User: The target is the Late embryogenesis abundant protein LEA-2 subgroup domain-containing protein from Nitrososphaerota.

Target sequence: MSAFGYSQYAAASQIGVEITESDLVEKTDLGSAYNVELKFENPSLLMLTAGETDFFVIADGQTIGEGQLEPFTLPALGNKEVKGTFQTSTEINSENTPVVKISGVSKYDVFFTTIDVPFVFYPTEEQAREFIHQE

Starting minibinder: KDEINKKLKKFAKDAQKQIKEQVKKQAKKSGGSSSLLEQLLLQMYTIGVLAAIAFVLAYANNKQ

Here is the predicted structure of the unmutated complex.
């Protein structure tokens, strides 16, 4: 019972993600838009029915990007390819404005209700450099 | 393509510690020691964070 519970807990922390497609859709002087496709792998026995996910990328107190992930069902012990979009602004100071925060909300259908799961991620300075600037 | 997914795996691994801490705080608030609630929150939170990281890395890889 505890060994089985621990096994499922460990599997829940092992959700896999892979970028399978990414295409620039449009580039203007106001910003860029991308189509992205991800593949999630679920090693657990817990199926998830996800609604829309919306997130924002914040650098230097400004939102510099936002993204949307389409609803999907992630099967137990399975995988799912999911589509989304990502839009950025063109005003990026690459030298002194690393990404400091990613913040969003995902919707999930649990039992007979829908819940909102807010999330936040604070990248390290090294990770933030990888997001904005490449030499 | 394989290079960007290697970076994504590294980011995902580094993010797991932060994710676990946030999920534990939320699970503690709702009922103490229920491991099922924590499992659900861990999965849901992880998906959101990893999706966002992946989108930003895909953007960085496509920027020319």

Expert: All structures and outcomes here are model predictions, untested by experiment.

User: The first design changes the binder's K to R at position 7, where K7 forms a salt bridge with target E130. What happens?

Expert: It ranks about level with the start, which remains the baseline. R7 keeps the bridge, so either positive side chain seems to serve.

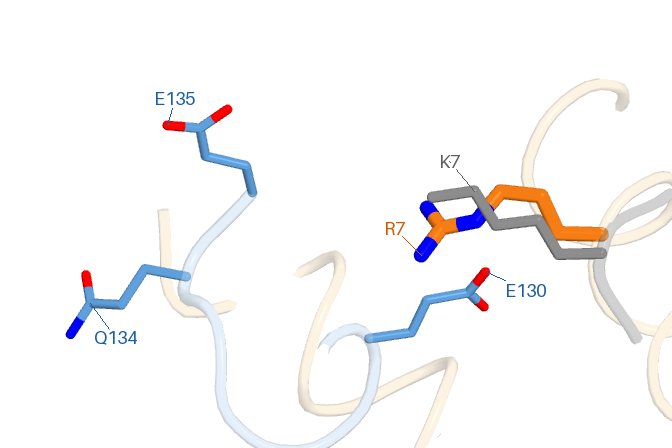
K to R at position 7, with the old side chain gray, the new one orange, and target E130, Q134 and E135 blue. The close-ups each come from a single predicted structure, whose polar contacts are dashed; the discussion ignores those that don't recur across predictions.

User: What about F to M at position 55? The binder's ring lies against target V36, L38, F55, L69 and G84 through F86.

Expert: The ranking hardly moves. M55 loses target L69 and F86 but keeps the rest, so a flexible hydrophobic chain can apparently replace the ring.

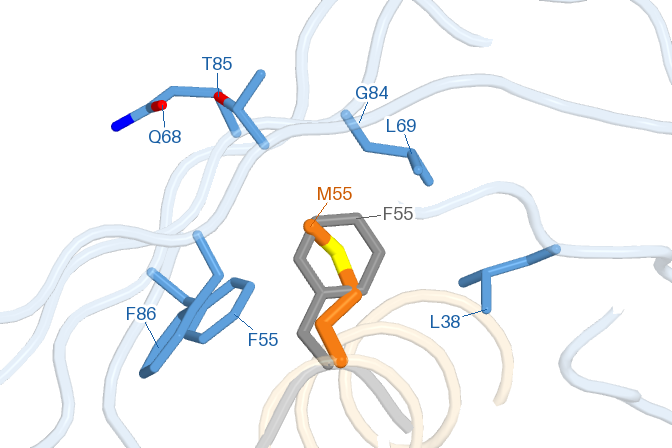
F to M at position 55, among target L38, F55, L69 and F86.

User: Next come Q to N at position 43, G to A at 48, I to L at 53 and F to W at 55. Q43 hydrogen-bonds to target N42, S44 and L46, G48 grazes target S106 and F119, I53 touches target F121 and F131, and F55 fills the pocket just described.

Expert: This design scores below the baseline. N43 loses those hydrogen bonds, L53 leaves target F121, and W55 retains only target F55 and F86. Any of these losses could contribute.

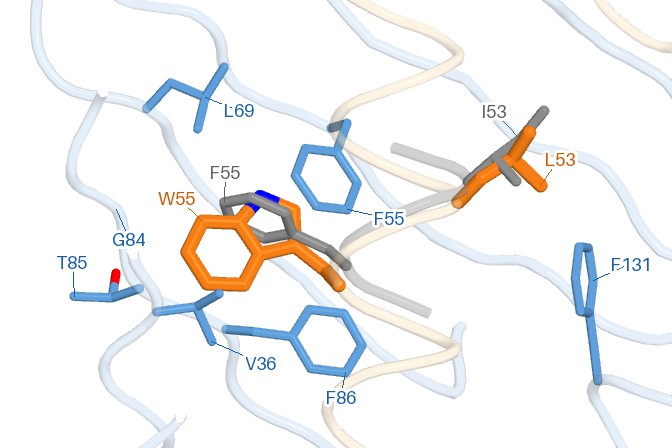
F to W at position 55 and I to L at 53, with target F55, F86 and F131.

User: And G to P at position 48, where glycine only brushes the target?

Expert: It scores about the same. P48 rests against target S106 and F119, though proline's usual cost within a helix may offset the added contact.

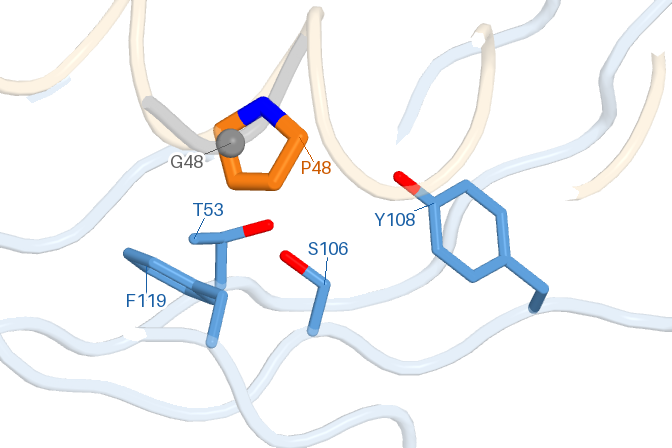
G to P at position 48, near target S106, Y108 and F119.

User: How about A to M at position 12, L to Y at 50 and N to H at 62? A12 has no lasting contact, L50 touches target V17, and N62 meets target S22 and Y34.

Expert: That ranks higher and becomes the baseline. M12 and Y50 both touch target V17, while H62 adds a hydrogen bond to the target's S22 backbone and contact with its D23. Fuller coverage of this strand may help, but no mutation can be singled out.

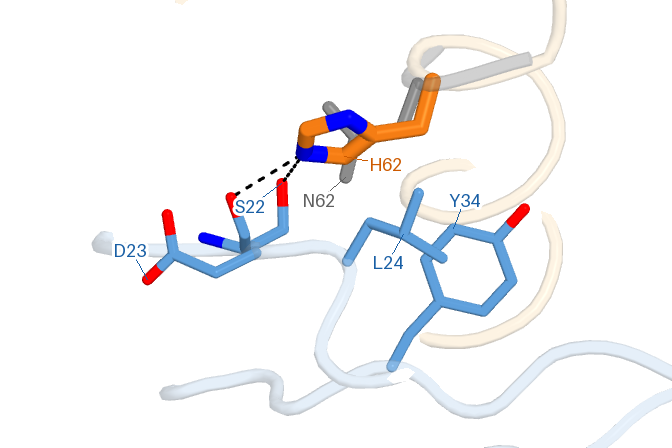
N to H at position 62, beside target S22, D23 and Y34.

User: In this baseline, Q43 hydrogen-bonds to target S13 and touches target I15. What does Q to H at position 43 do?

Expert: The design ties, roughly, with the baseline. H43 hydrogen-bonds to target S44 and spreads across target A12, I15, L46 and L48, so more contact need not mean a higher rank.

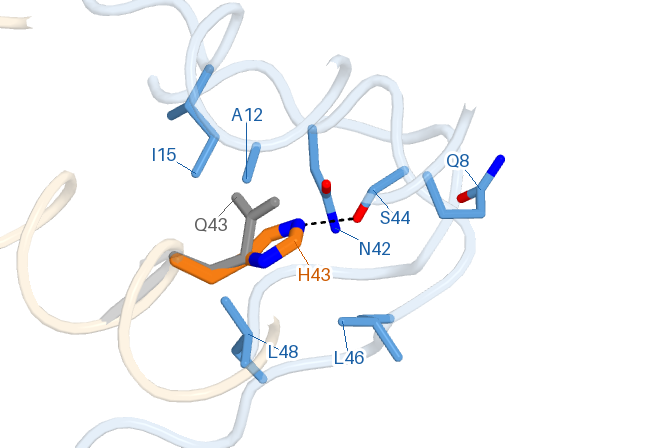
Q to H at position 43, with target A12, I15, S44 and L46.

User: Consider Y to I at position 45, A to P at 52, Y to W at 59 and H to Q at 62. On the target, Y45 engages P118 through V120, A52 touches F55, Y59 meets Y34, F86 and T88, and H62 meets S22, D23 and Y34.

Expert: There is little change in rank. I45 shifts to target V117, P52 adds target I102 and F119, W59 keeps tyrosine's partners, and Q62 still bonds to target S22. Gains and losses may cancel.

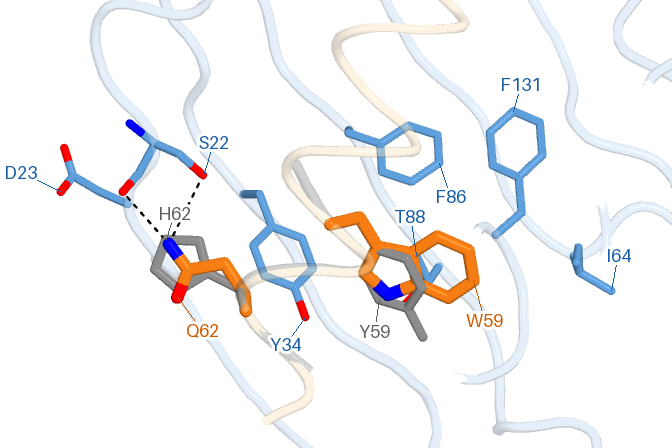
Y to W at position 59 and H to Q at 62, with target S22, Y34 and F86.

User: What of K to I at position 7, A to L at 15, G to V at 48 and I to M at 53? K7 pairs with target E130, A15 and I53 share target F121, and G48 skims target S106 and F119.

Expert: Together they score far below the baseline. I7 loses the salt bridge, V48 presses on target T53 and F119, and L15 and M53 stay on target F121. Lost charge pairing and crowding are both plausible causes.

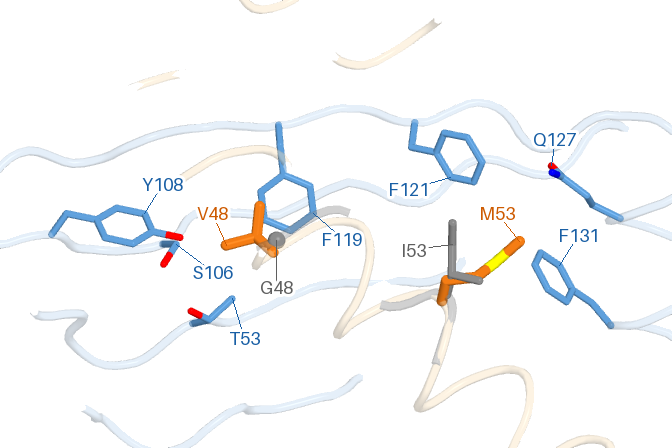
I to M at position 53 and G to V at 48, with target T53, F119, F121 and F131.

User: Then M to A at position 12, L to F at 36 and K to N at 63? M12 touches target V17, L36 has no consistent partner, and K63 forms a salt bridge with target E91.

Expert: This one ranks alongside the baseline. A12 loses its contact, F36 reaches target L46, and N63 trades the bridge for a hydrogen bond to target Y34, perhaps an even exchange.

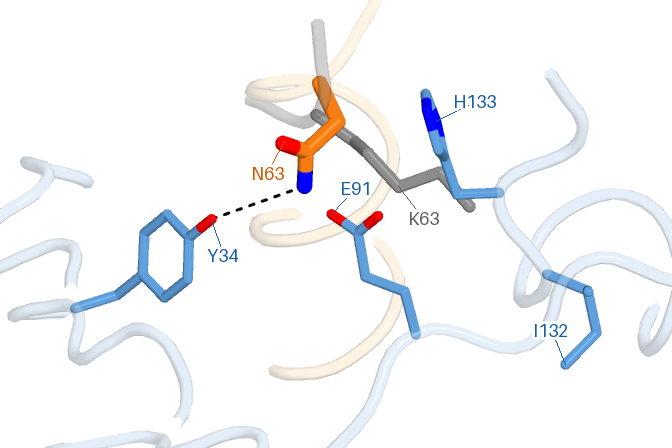
K to N at position 63, near target Y34 and E91.

User: Take Q to S at position 43, Y to S at 45 and A to W at 52. The old residues meet target S13 and I15, target P118 through V120, and target F55, respectively.

Expert: The design ranks far lower. Both serines lose their predecessors' hydrogen bonds, and S45 scarcely reaches the target. W52 extends across target F55, F56, V57 and I102. Its bulk may disturb the helix's fit, though the serines could also be responsible.

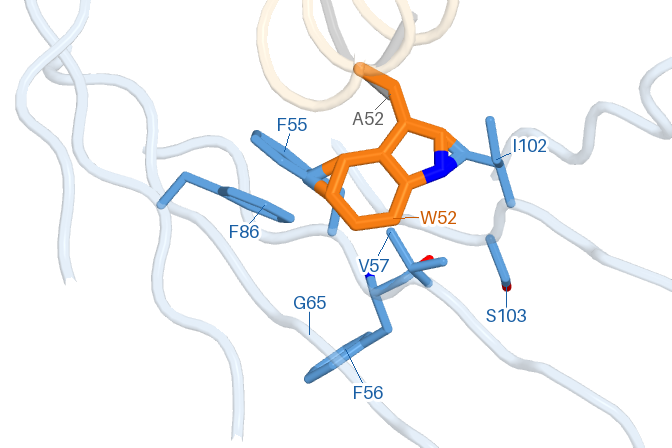
A to W at position 52, among target F55, F56, V57 and I102.

User: How do F to I at position 11, E to L at 38, T to E at 46 and V to L at 56 fare? F11 touches target Q127, E130 and F131, E38 lacks a regular partner, T46 meets target S13, and V56 meets target F86 and F131.

Expert: They score above the baseline and are all carried forward. L56 adds target V57 and I102, and E46 hydrogen-bonds to the target's I15 backbone. I11 keeps target Q127 and E130, while L38 stays unengaged. Better hydrophobic filling and the new bond may both contribute.

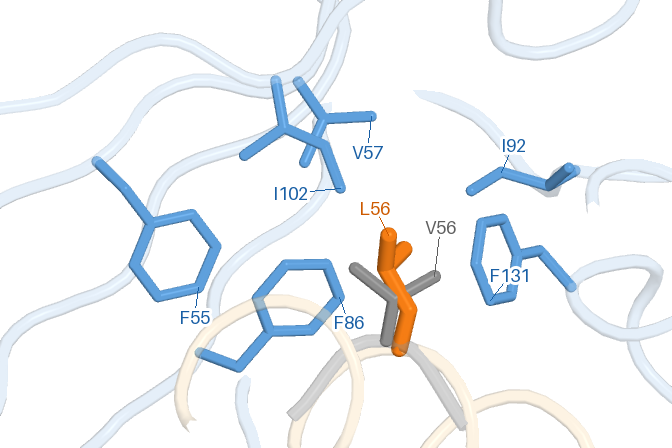
V to L at position 56, with target V57, F86, I102 and F131.

User: Y59 now touches target Y34, F86, T88, I92 and H133, and hydrogen-bonds to the I92 backbone. What about Y to M at position 59?

Expert: It ranks lower. M59 keeps only target Y34, F86 and T88 and loses the hydrogen bond, suggesting that this site prefers a large aromatic residue.

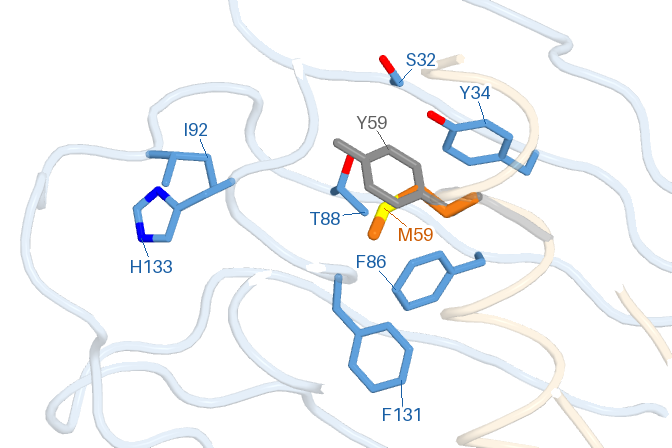
Y to M at position 59, with target Y34, F86, I92 and H133.

User: Suppose K to R at position 7, Q to H at 43, Y to I at 45 and Y to W at 59 come together. K7 pairs with target E130, while Q43, Y45 and Y59 hydrogen-bond to target S44, V120 and I92, respectively.

Expert: The result scores on a par with the baseline. The salt bridge survives, but those residues' hydrogen bonds go. W59 picks up target I64 and I132, and binder Q22 takes over bonding to target V120, which may compensate.

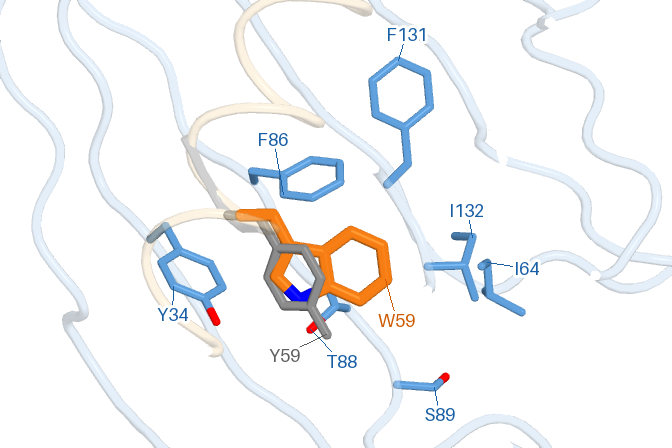
Y to W at position 59, among target Y34, I64, F86 and I132.

User: And N to K at position 5, L to M at 37, Y to K at 50 and Y to W at 59? N5 and Y59 bond to the target backbone at I19 and I92, L37 touches target F111, and Y50 meets target Q14 and V17.

Expert: That design scores far below the baseline. K5 and M37 lose their hold, while K50 bonds to the target's I15 backbone and brings a charge beside its hydrophobic V17. Since W59 appears in designs that hold their rank, the other mutations are likelier causes.

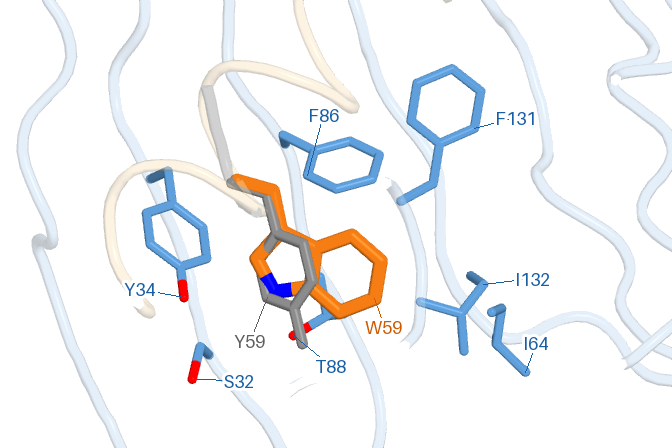
Y to W at position 59, with target Y34, F86, T88 and I132.

User: What does S to M at position 30 do? S30 makes no persistent target contact.

Expert: It ranks higher and becomes the baseline. M30 has no persistent contact either, so its own interactions don't explain the gain. Methionine favors helices more than serine does and might steady the first helix.

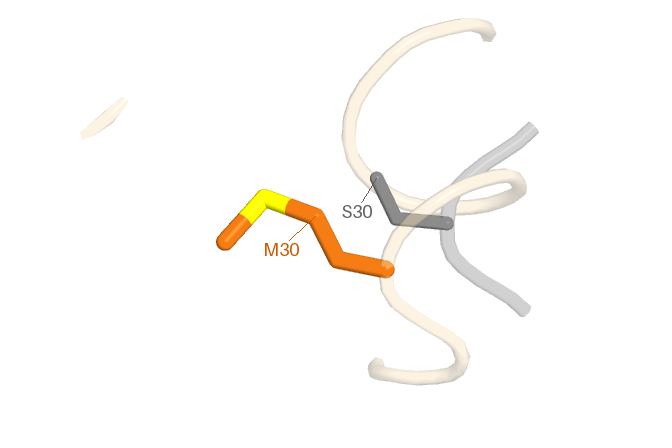
S to M at position 30, with no target residue near enough to draw.

User: What about I to F at position 11? I11 currently touches target F121, Q127, E130 and F131.

Expert: The reversal scores below the baseline. F11 loses target F121, and binder A60 loses a backbone hydrogen bond with target Q134. The smaller isoleucine seems to fit better here.

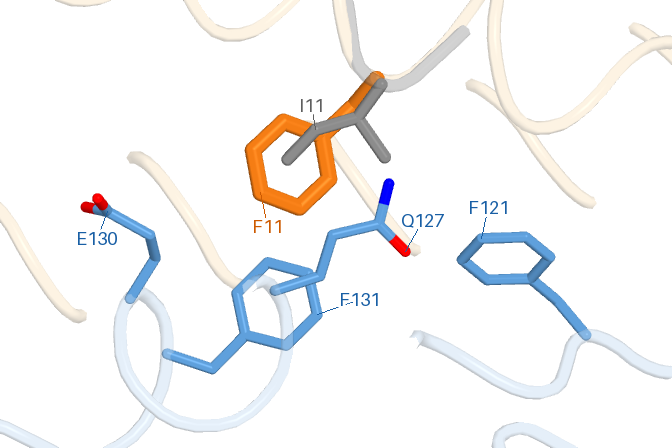
I to F at position 11, among target F121, Q127, E130 and F131.

User: And K to R at position 7, I to F at 11 and F to M at 55? K7 pairs with target E130, I11 sits as just described, and binder F55 fills the pocket around target L38 and F86.

Expert: This ranks lower. R7 keeps the bridge, F11 again misses target F121, and M55 loses contacts including target L38 and F86. F11 is the likeliest cause, since it lowers the rank alone, whereas the others are individually neutral in the starting design.

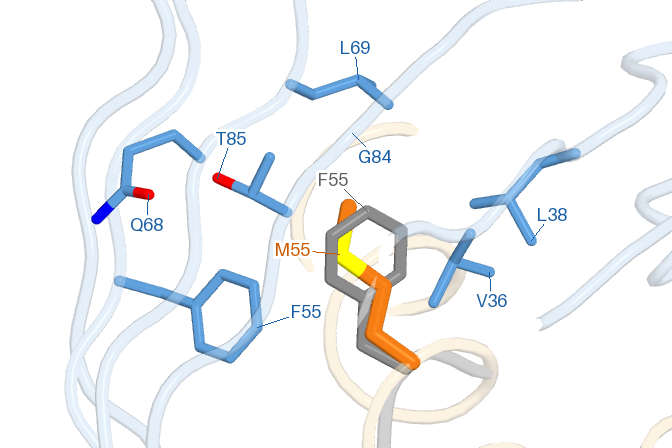
F to M at position 55, with target V36, L38, F55 and L69.

User: Which design is best overall?

Expert: The one that introduces M30: KDEINKKLKKIMKDAQKQIKEQVKKQAKKMGGSSSLLLQLLLQMYEIGVYAAIAFLLAYANHKQ

It also carries I11, M12, L38, E46, Y50, L56 and H62. It ranks far higher than the start, and its interface is predicted with confidence.

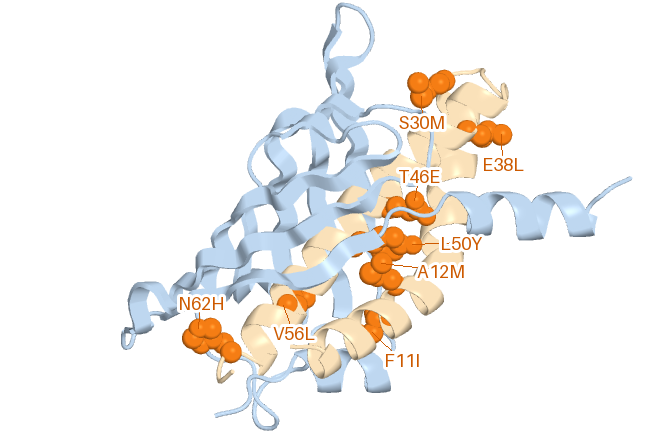
The final complex, with the target pale blue, the binder pale orange and side chains that differ from the start as orange spheres.

User: What does this target want from a binder?

Expert: The predictions favor a hydrophobic second helix laid against the target's strands. Binder M44, I47, V49, I53, F55 and L56 supply much of that surface, with methionine also tolerated at 55 and a large aromatic residue preferred at 59. On the first helix, they favor isoleucine over phenylalanine at 11 and methionine over serine at 30.

Around that core, the best design keeps a positive charge at 7 for target E130 and uses N5, E46 and H62 to hydrogen-bond to the target's backbone.

The predictions argue against methionine at 59. With less certainty, because these mutations come in groups, they also discourage tryptophan at 52 or 55, valine at 48, lysine at 5 or 50, short polar residues at 43 and 45, and losing the charge at 7.